Client: The target is sirohydrochlorin chelatase from Alcaligenaceae: MMHHKTGILLLAHGSRDEQWRQPFLEIQNEVSHLHGGPVSLSFLEHMKPAFADCVIELAKRGVTTIRVVPLFLATGGHIRSCVPQLVSQAQIAHPELSFQTLPPLGESRALISAFAHFAISATVNAENPPSPIHEQND

The starting minibinder is: SEEEEEELSEALKSFLTSMISILKSFLKESTDEEEQAEIQAAIIALLVALALLKKGFNPEEVFNRFFSV

Consultant: Every structure here is computed rather than measured, as is every verdict on whether a swap helps, harms or preserves binding.

Client: What does Phe26Trp/Ala37Glu/Val48Met do to the binder?

Consultant: The modelled interaction gets weaker, so the starting design remains the template, the one we edit. Glu37 forms a salt bridge with the target's Arg67, but Trp26 loses the target's Ala110, and Met48 trades the target's Pro23 for Leu71. The binder's Leu23 and Ile39 also lose contacts, so bulkier side chains may be unsettling the fit.

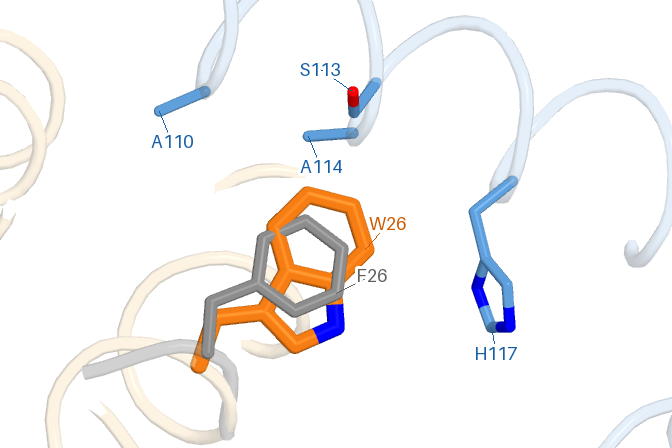
Phe26Trp beside the target's Ala110, Ser113, Ala114 and His117, with the old side chain gray, the new one orange and target residues blue. Dashes in these pictures mark polar contacts in a single prediction; the description keeps to bonds found in a majority of the models.

Client: And Ser68Ala?

Consultant: It is predicted to be neutral and is not kept. The binder's loop serine only grazes the target's Ala74, and alanine grazes Ala74 and Thr75. The hydroxyl seems to contribute little.

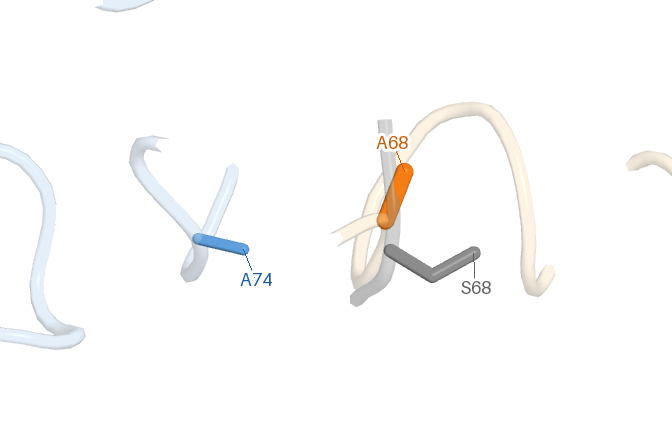
Ser68Ala near the target's Ala74.

Client: What about Glu38Asp/Leu46Arg/Leu52Tyr?

Consultant: Predicted affinity is far lower, with no reliable placement on the target, so the template stands. The binder's Glu38 lay against the target's Pro103, Leu46 skimmed its Leu73 and Leu111, and Leu52 nestled among its Trp20, Pro23 and Phe24. A charge near those leucines or a large ring at 52 could be responsible.

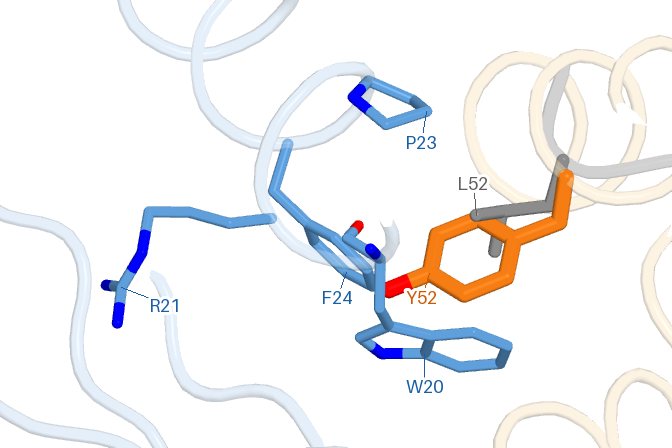
Leu52Tyr laid onto the earlier design's pose, with the target's Trp20, Arg21, Pro23 and Phe24.

Client: How does Met19Ala/Phe66Glu fare?

Consultant: It comes out far behind in the prediction, lacks a dependable docked structure and is dropped. In the template, Met19 covers the target's Ala114, Phe115 and Phe118. The binder's Phe66 meets the target's Trp20, Phe24 and Leu71, while its backbone hydrogen-bonds to those of Leu73 and Ala74. Alanine would leave a gap and glutamate would put charge among hydrophobic groups; either might be enough.

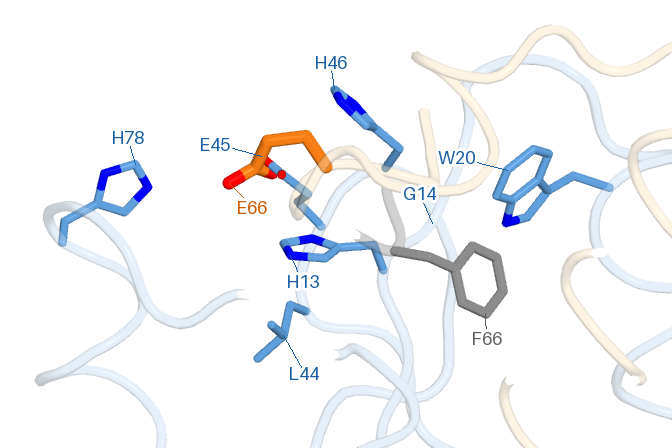
Phe66Glu laid onto the earlier design's pose, with target residues including His13, Trp20, Glu45 and His46.

Client: What happens with Leu52His/Lys55Arg, in the binder's second helix?

Consultant: The modelled interaction gets much stronger, and this becomes the template. His52 keeps leucine's contacts with the target's Trp20, Pro23 and Phe24 and adds a hydrogen bond to the Trp20 backbone. Arg55 stays against the target's Pro23 and gains a salt bridge with its Glu26. Adding polar bonds while preserving that packing is a plausible reason, though this design cannot apportion the credit.

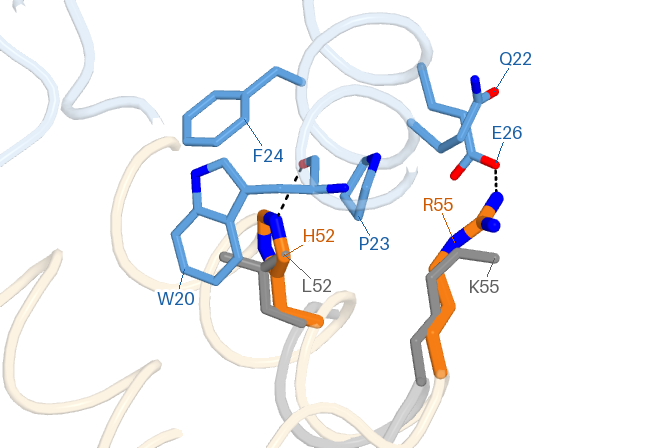
Leu52His/Lys55Arg with the target's Trp20, Gln22, Pro23, Phe24 and Glu26.

Client: And Ile22Met/His52Glu/Phe57Tyr on that template?

Consultant: This is predicted to diminish binding sharply, and we leave it. The binder's Ile22 sat against the target's Ala114, His117 and Phe118, and Phe57 against its Gln19 and Trp20, but the new contacts are too uncertain to read. I suspect Glu52, which lacks histidine's ring and ordinarily cannot donate a hydrogen bond, without clearing the other swaps.

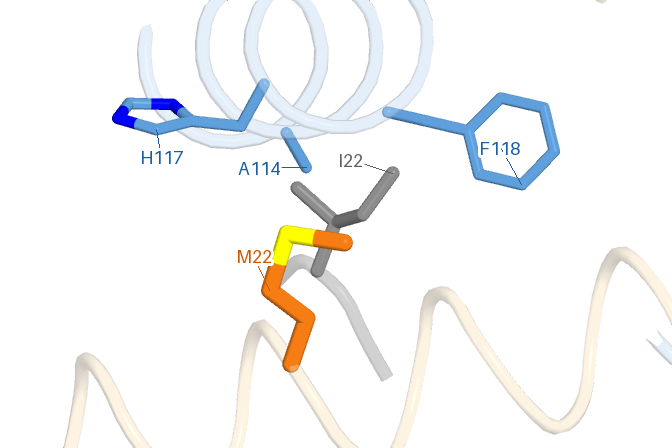
Ile22Met with the target's Ala114, His117 and Phe118.

Client: What does Arg65Lys do, in the third helix?

Consultant: Predicted affinity is higher, and Lys65 joins the template. Like arginine, it lies against the target's Trp20 and hydrogen-bonds to the Gly14 backbone. It also reaches the target's His13 and forms a salt bridge with its Glu45. The charge is unchanged, so lysine's smaller tip probably fits this polar spot better.

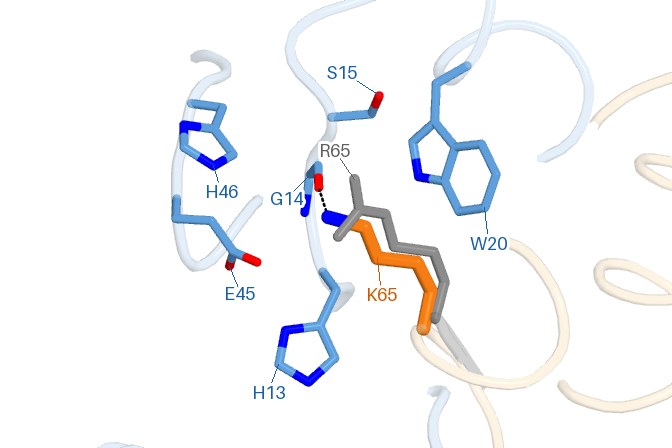
Arg65Lys with the target's His13, Gly14, Ser15, Trp20, Glu45 and His46.

Client: And Leu46Ile?

Consultant: Predicted affinity is about the same, so Leu46 stays. Leucine has no consistent partner here, whereas isoleucine touches the target's Leu73. Elsewhere the binder's Phe26 and Ala41 gain contacts while Leu23 and Ile44 lose some, which may cancel out.

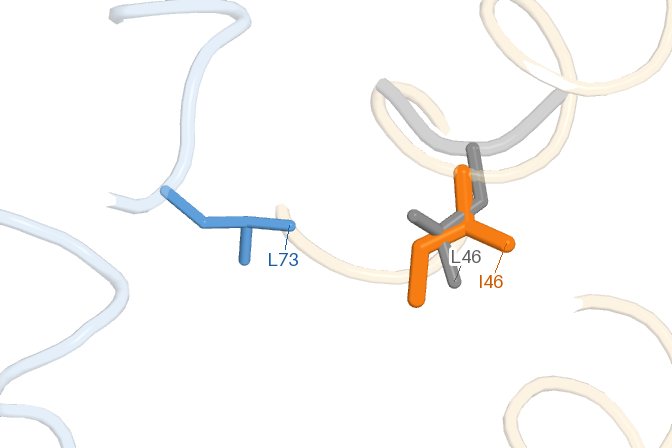
Leu46Ile beside the target's Leu73.

Client: What about Val69Gln, at the binder's tail?

Consultant: The modelled interaction hardly changes, and neither does the template. Valine brushes the target's loop from Ala74 to Gly77; glutamine rests on the target's His13 and hydrogen-bonds to it. A bond from a chain end may only repay the cost of lost mobility and displaced water.

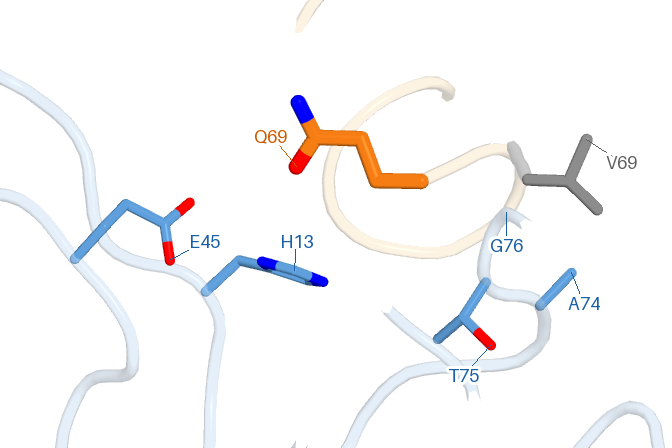
Val69Gln with the target's His13, Glu45, Ala74, Thr75 and Gly76.

Client: How about Met19Ile/Val62Leu?

Consultant: The pair is predicted to be strongly deleterious and is discarded. Ile19 still meets the target's Ala114, Phe115 and Phe118, and Leu62 still meets its Trp20. Contacts shift elsewhere: the binder's Lys65 gains a hydrogen bond to the target's Ser15 as Glu61 loses one, and Ile44 and Val48 lose some packing. Altered side-chain shapes may be nudging the helices, but the contacts don't explain so large a drop.

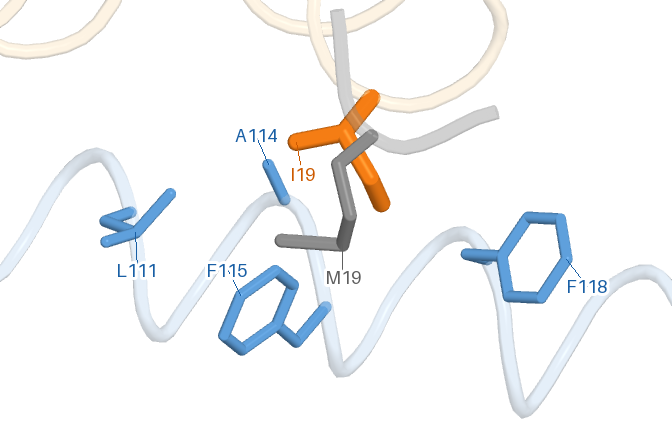
Met19Ile with the target's Leu111, Ala114, Phe115 and Phe118.

Client: What does Ala37Phe give?

Consultant: It comes out level in the prediction, so we keep alanine. Where Ala37 scarcely reaches the target's Arg67 and Leu102, the ring lies against both and against the target's Val69. Extra contact at this apparent edge of the site seems to matter little.

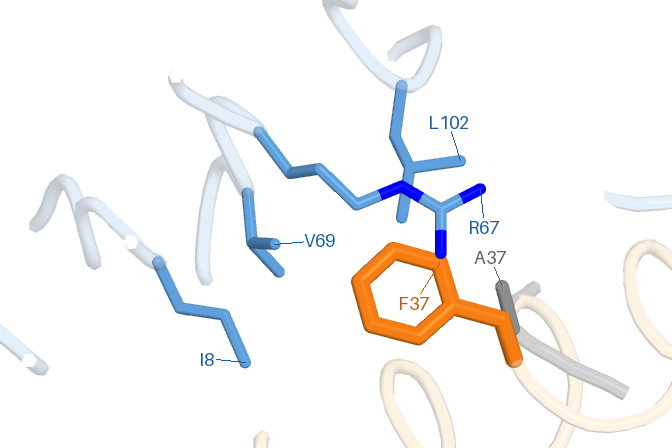
Ala37Phe with the target's Ile8, Arg67, Val69 and Leu102.

Client: And Ala51Leu?

Consultant: Predicted binding holds steady, and the template is unchanged. Leucine keeps alanine's contact with the target's Pro23 and extends to its Ile27, but the binder's Ile44 lets go of that same Ile27. One hydrophobic contact may simply replace another.

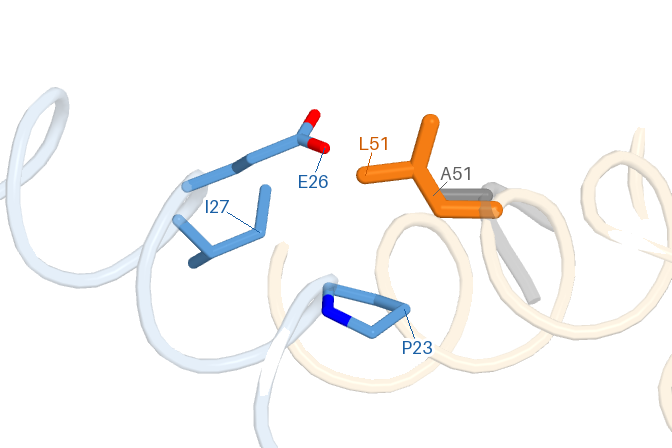
Ala51Leu with the target's Pro23, Glu26 and Ile27.

Client: What about Phe67Tyr/Ser68Asn?

Consultant: The modelled interaction gets much weaker, so neither is kept. Tyr67 touches the target's Leu73 as phenylalanine did, and Asn68 skims its His13 and Gly76 instead of Ala74. The binder's Lys65 loses its salt bridge to the target's Glu45, and Val48 loses the target's Pro23. The larger polar groups may displace the third helix, though the local contacts reveal little.

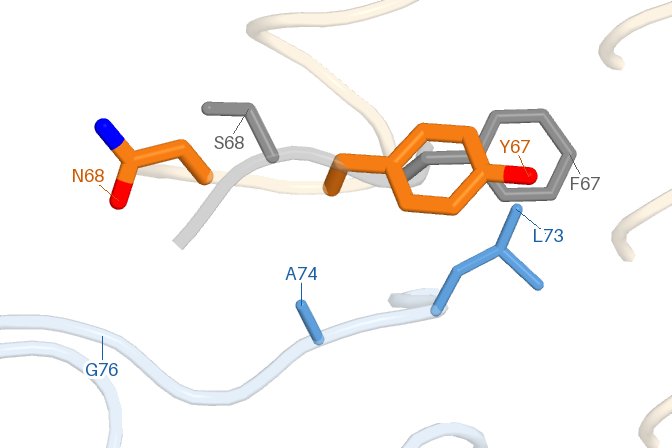
Phe67Tyr/Ser68Asn with the target's Leu73, Ala74 and Gly76.

Client: How does Val62Thr/Phe63His/Phe66Leu fare?

Consultant: Predicted affinity falls steeply, with no trustworthy bound arrangement, and the template stays. The binder's Val62 and Phe66 both leaned on the target's Trp20, and Phe66 also on its Phe24. Threonine adds polarity and leucine removes the ring beside those aromatics. The binder's Phe63 had no regular target partner, so any effect there might come through the fold.

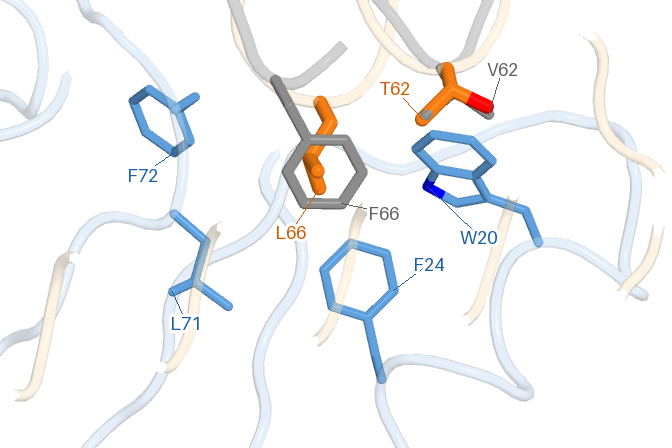
Phe66Leu and Val62Thr with the target's Trp20, Phe24, Leu71 and Phe72.

Client: And Arg55Leu?

Consultant: That is predicted to be neutral, and Arg55 remains. Leucine keeps the contact with the target's Pro23 but gives up the salt bridge to its Glu26. The bridge therefore looks dispensable, which suggests that the binder's His52 supplied much of the earlier gain.

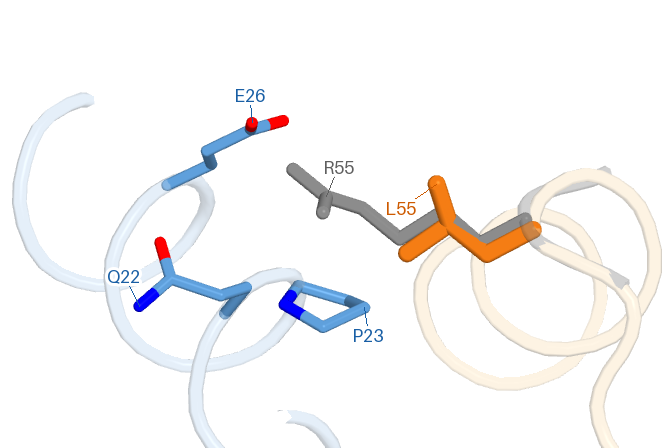
Arg55Leu with the target's Gln22, Pro23 and Glu26.

Client: What happens with Phe63Tyr/Phe66Met?

Consultant: It comes out far behind in the prediction and is set aside. Tyr63, like Phe63, finds no lasting target partner. Met66 still hydrogen-bonds backbone to backbone with the target's Leu73, and now Ala74, but loses the ring's contacts with the target's Trp20 and Phe24. The binder's Lys65 also loses its salt bridge. Every design replacing Phe66 fares much worse, which points to the ring, although each carries other swaps.

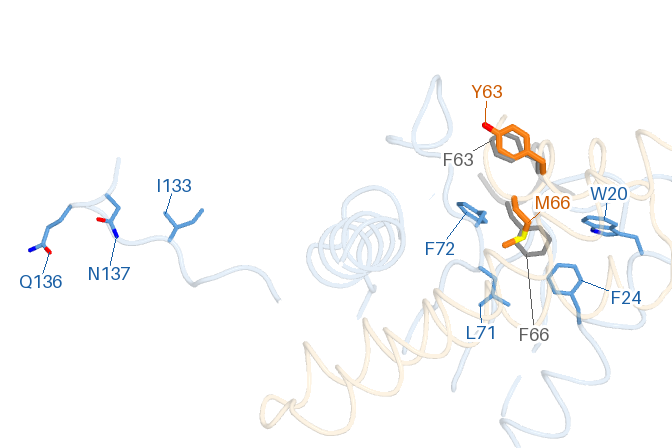
Phe66Met and Phe63Tyr with target residues including Trp20, Phe24, Leu71 and Phe72.

Client: What about Ala42Leu/Val48Ala/Ala51Leu?

Consultant: This is predicted to boost binding and becomes the template. Ala42 hardly reached the target's Leu105; leucine settles against Leu105, Ala110 and Leu111. Ala48 keeps only the target's Phe24, releasing Pro23 and Ile27, while Leu51 moves from that Pro23 to Ile27. The binder's Glu38 gains a hydrogen bond to the target's Ser108, though Leu23 and Ile44 shed contacts. Since Ala51Leu alone is neutral, the gain presumably needs Leu42 filling a hydrophobic patch, Ala48 making room, or both.

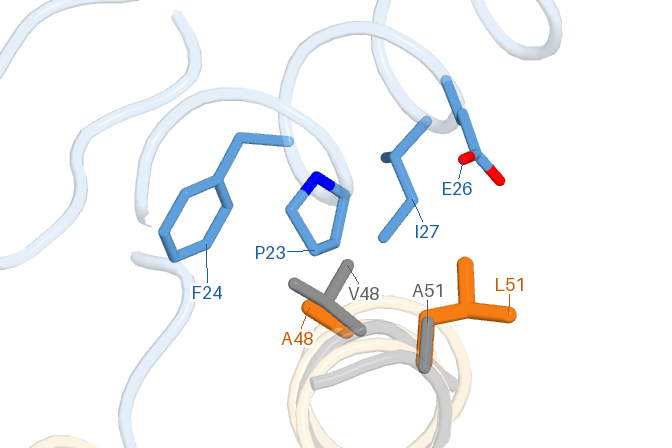
Val48Ala and Ala51Leu with the target's Pro23, Phe24, Glu26 and Ile27.

Client: And Ala37Phe/Ala45Val/Ser68Ala?

Consultant: The modelled interaction is essentially unchanged, so none carries forward. Phe37 again spreads over the target's Arg67, Val69 and Leu102. Val45 adds the target's Phe72 to alanine's contact with Leu71, and the binder's residue 68 engages nothing consistently, before or after. Touching more of the target evidently need not help.

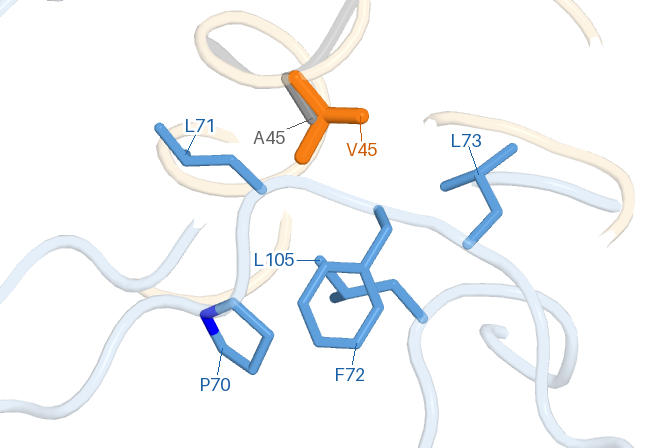
Ala45Val with the target's Pro70, Leu71, Phe72, Leu73 and Leu105.

Client: How about Ala45Val/Phe57Leu?

Consultant: It comes out even in the prediction, leaving the template in place. Val45 again reaches the target's Leu71 and Phe72, while the binder's Ile44 loses that Leu71. Leu57 keeps phenylalanine's contacts with the target's Gln19 and Trp20 and adds Pro23, so this loop position seems not to need a ring.

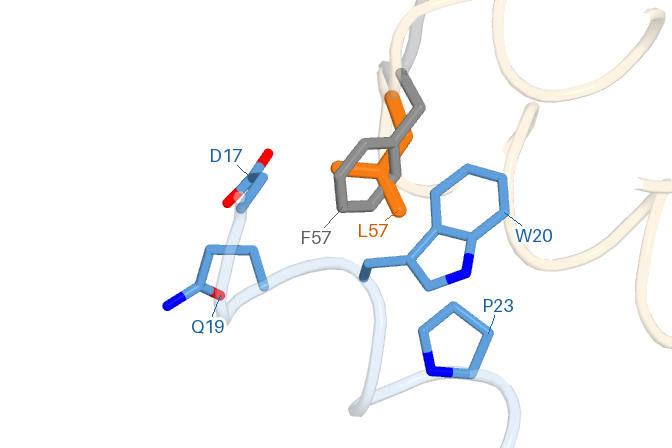
Phe57Leu with the target's Asp17, Gln19, Trp20 and Pro23.

Client: Which design is best overall?

Consultant: The one carrying Ala42Leu/Val48Ala/Ala51Leu/Leu52His/Lys55Arg/Arg65Lys, which has a confidently modelled interface and far higher predicted affinity than the start: SEEEEEELSEALKSFLTSMISILKSFLKESTDEEEQAEIQALIIALLAALLHLKRGFNPEEVFNKFFSV

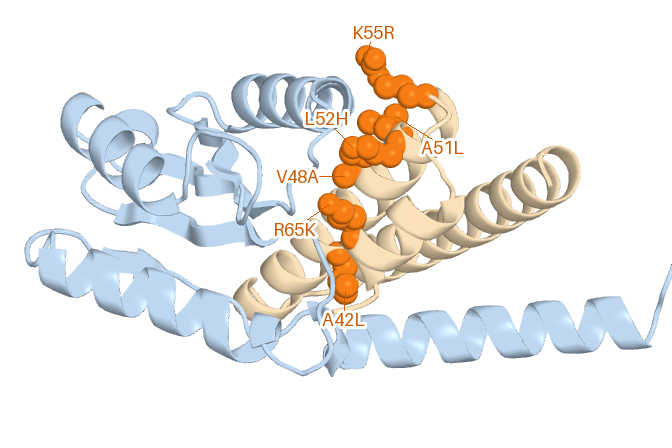
The whole final complex, with the target pale blue, the binder pale orange and side chains that differ from the start as orange spheres.

Client: So what does this target want from a binder?

Consultant: The predictions favor broad hydrophobic coverage with a few well-placed polar groups. On the first helix, the binder's Phe15, Met19, Ile22, Leu23 and Phe26 cover the target's helix from Ala110 to Phe118. On the second, they favor Leu42 against the target's Leu105, Ala110 and Leu111, combined with a small Ala48 and with Leu51 on the target's Ile27.

Around the target's Trp20 and Phe24, they favor the binder's aromatic Phe66, with Val62 alongside, and His52, which both packs and hydrogen-bonds. Lysine is preferred to arginine at binder position 65, by the target's His13 and Gly14, although its salt bridge is not evident in the final model. Binder positions 37, 45, 55, 57 and 69 tolerate some changes without predicted gain.

The predictions argue against replacing the binder's Met19 or Phe66, putting tyrosine or glutamate at 52, or making 67 and 68 larger and more polar together. Those warnings all rest on combined swaps, so the blame on any single residue remains an inference.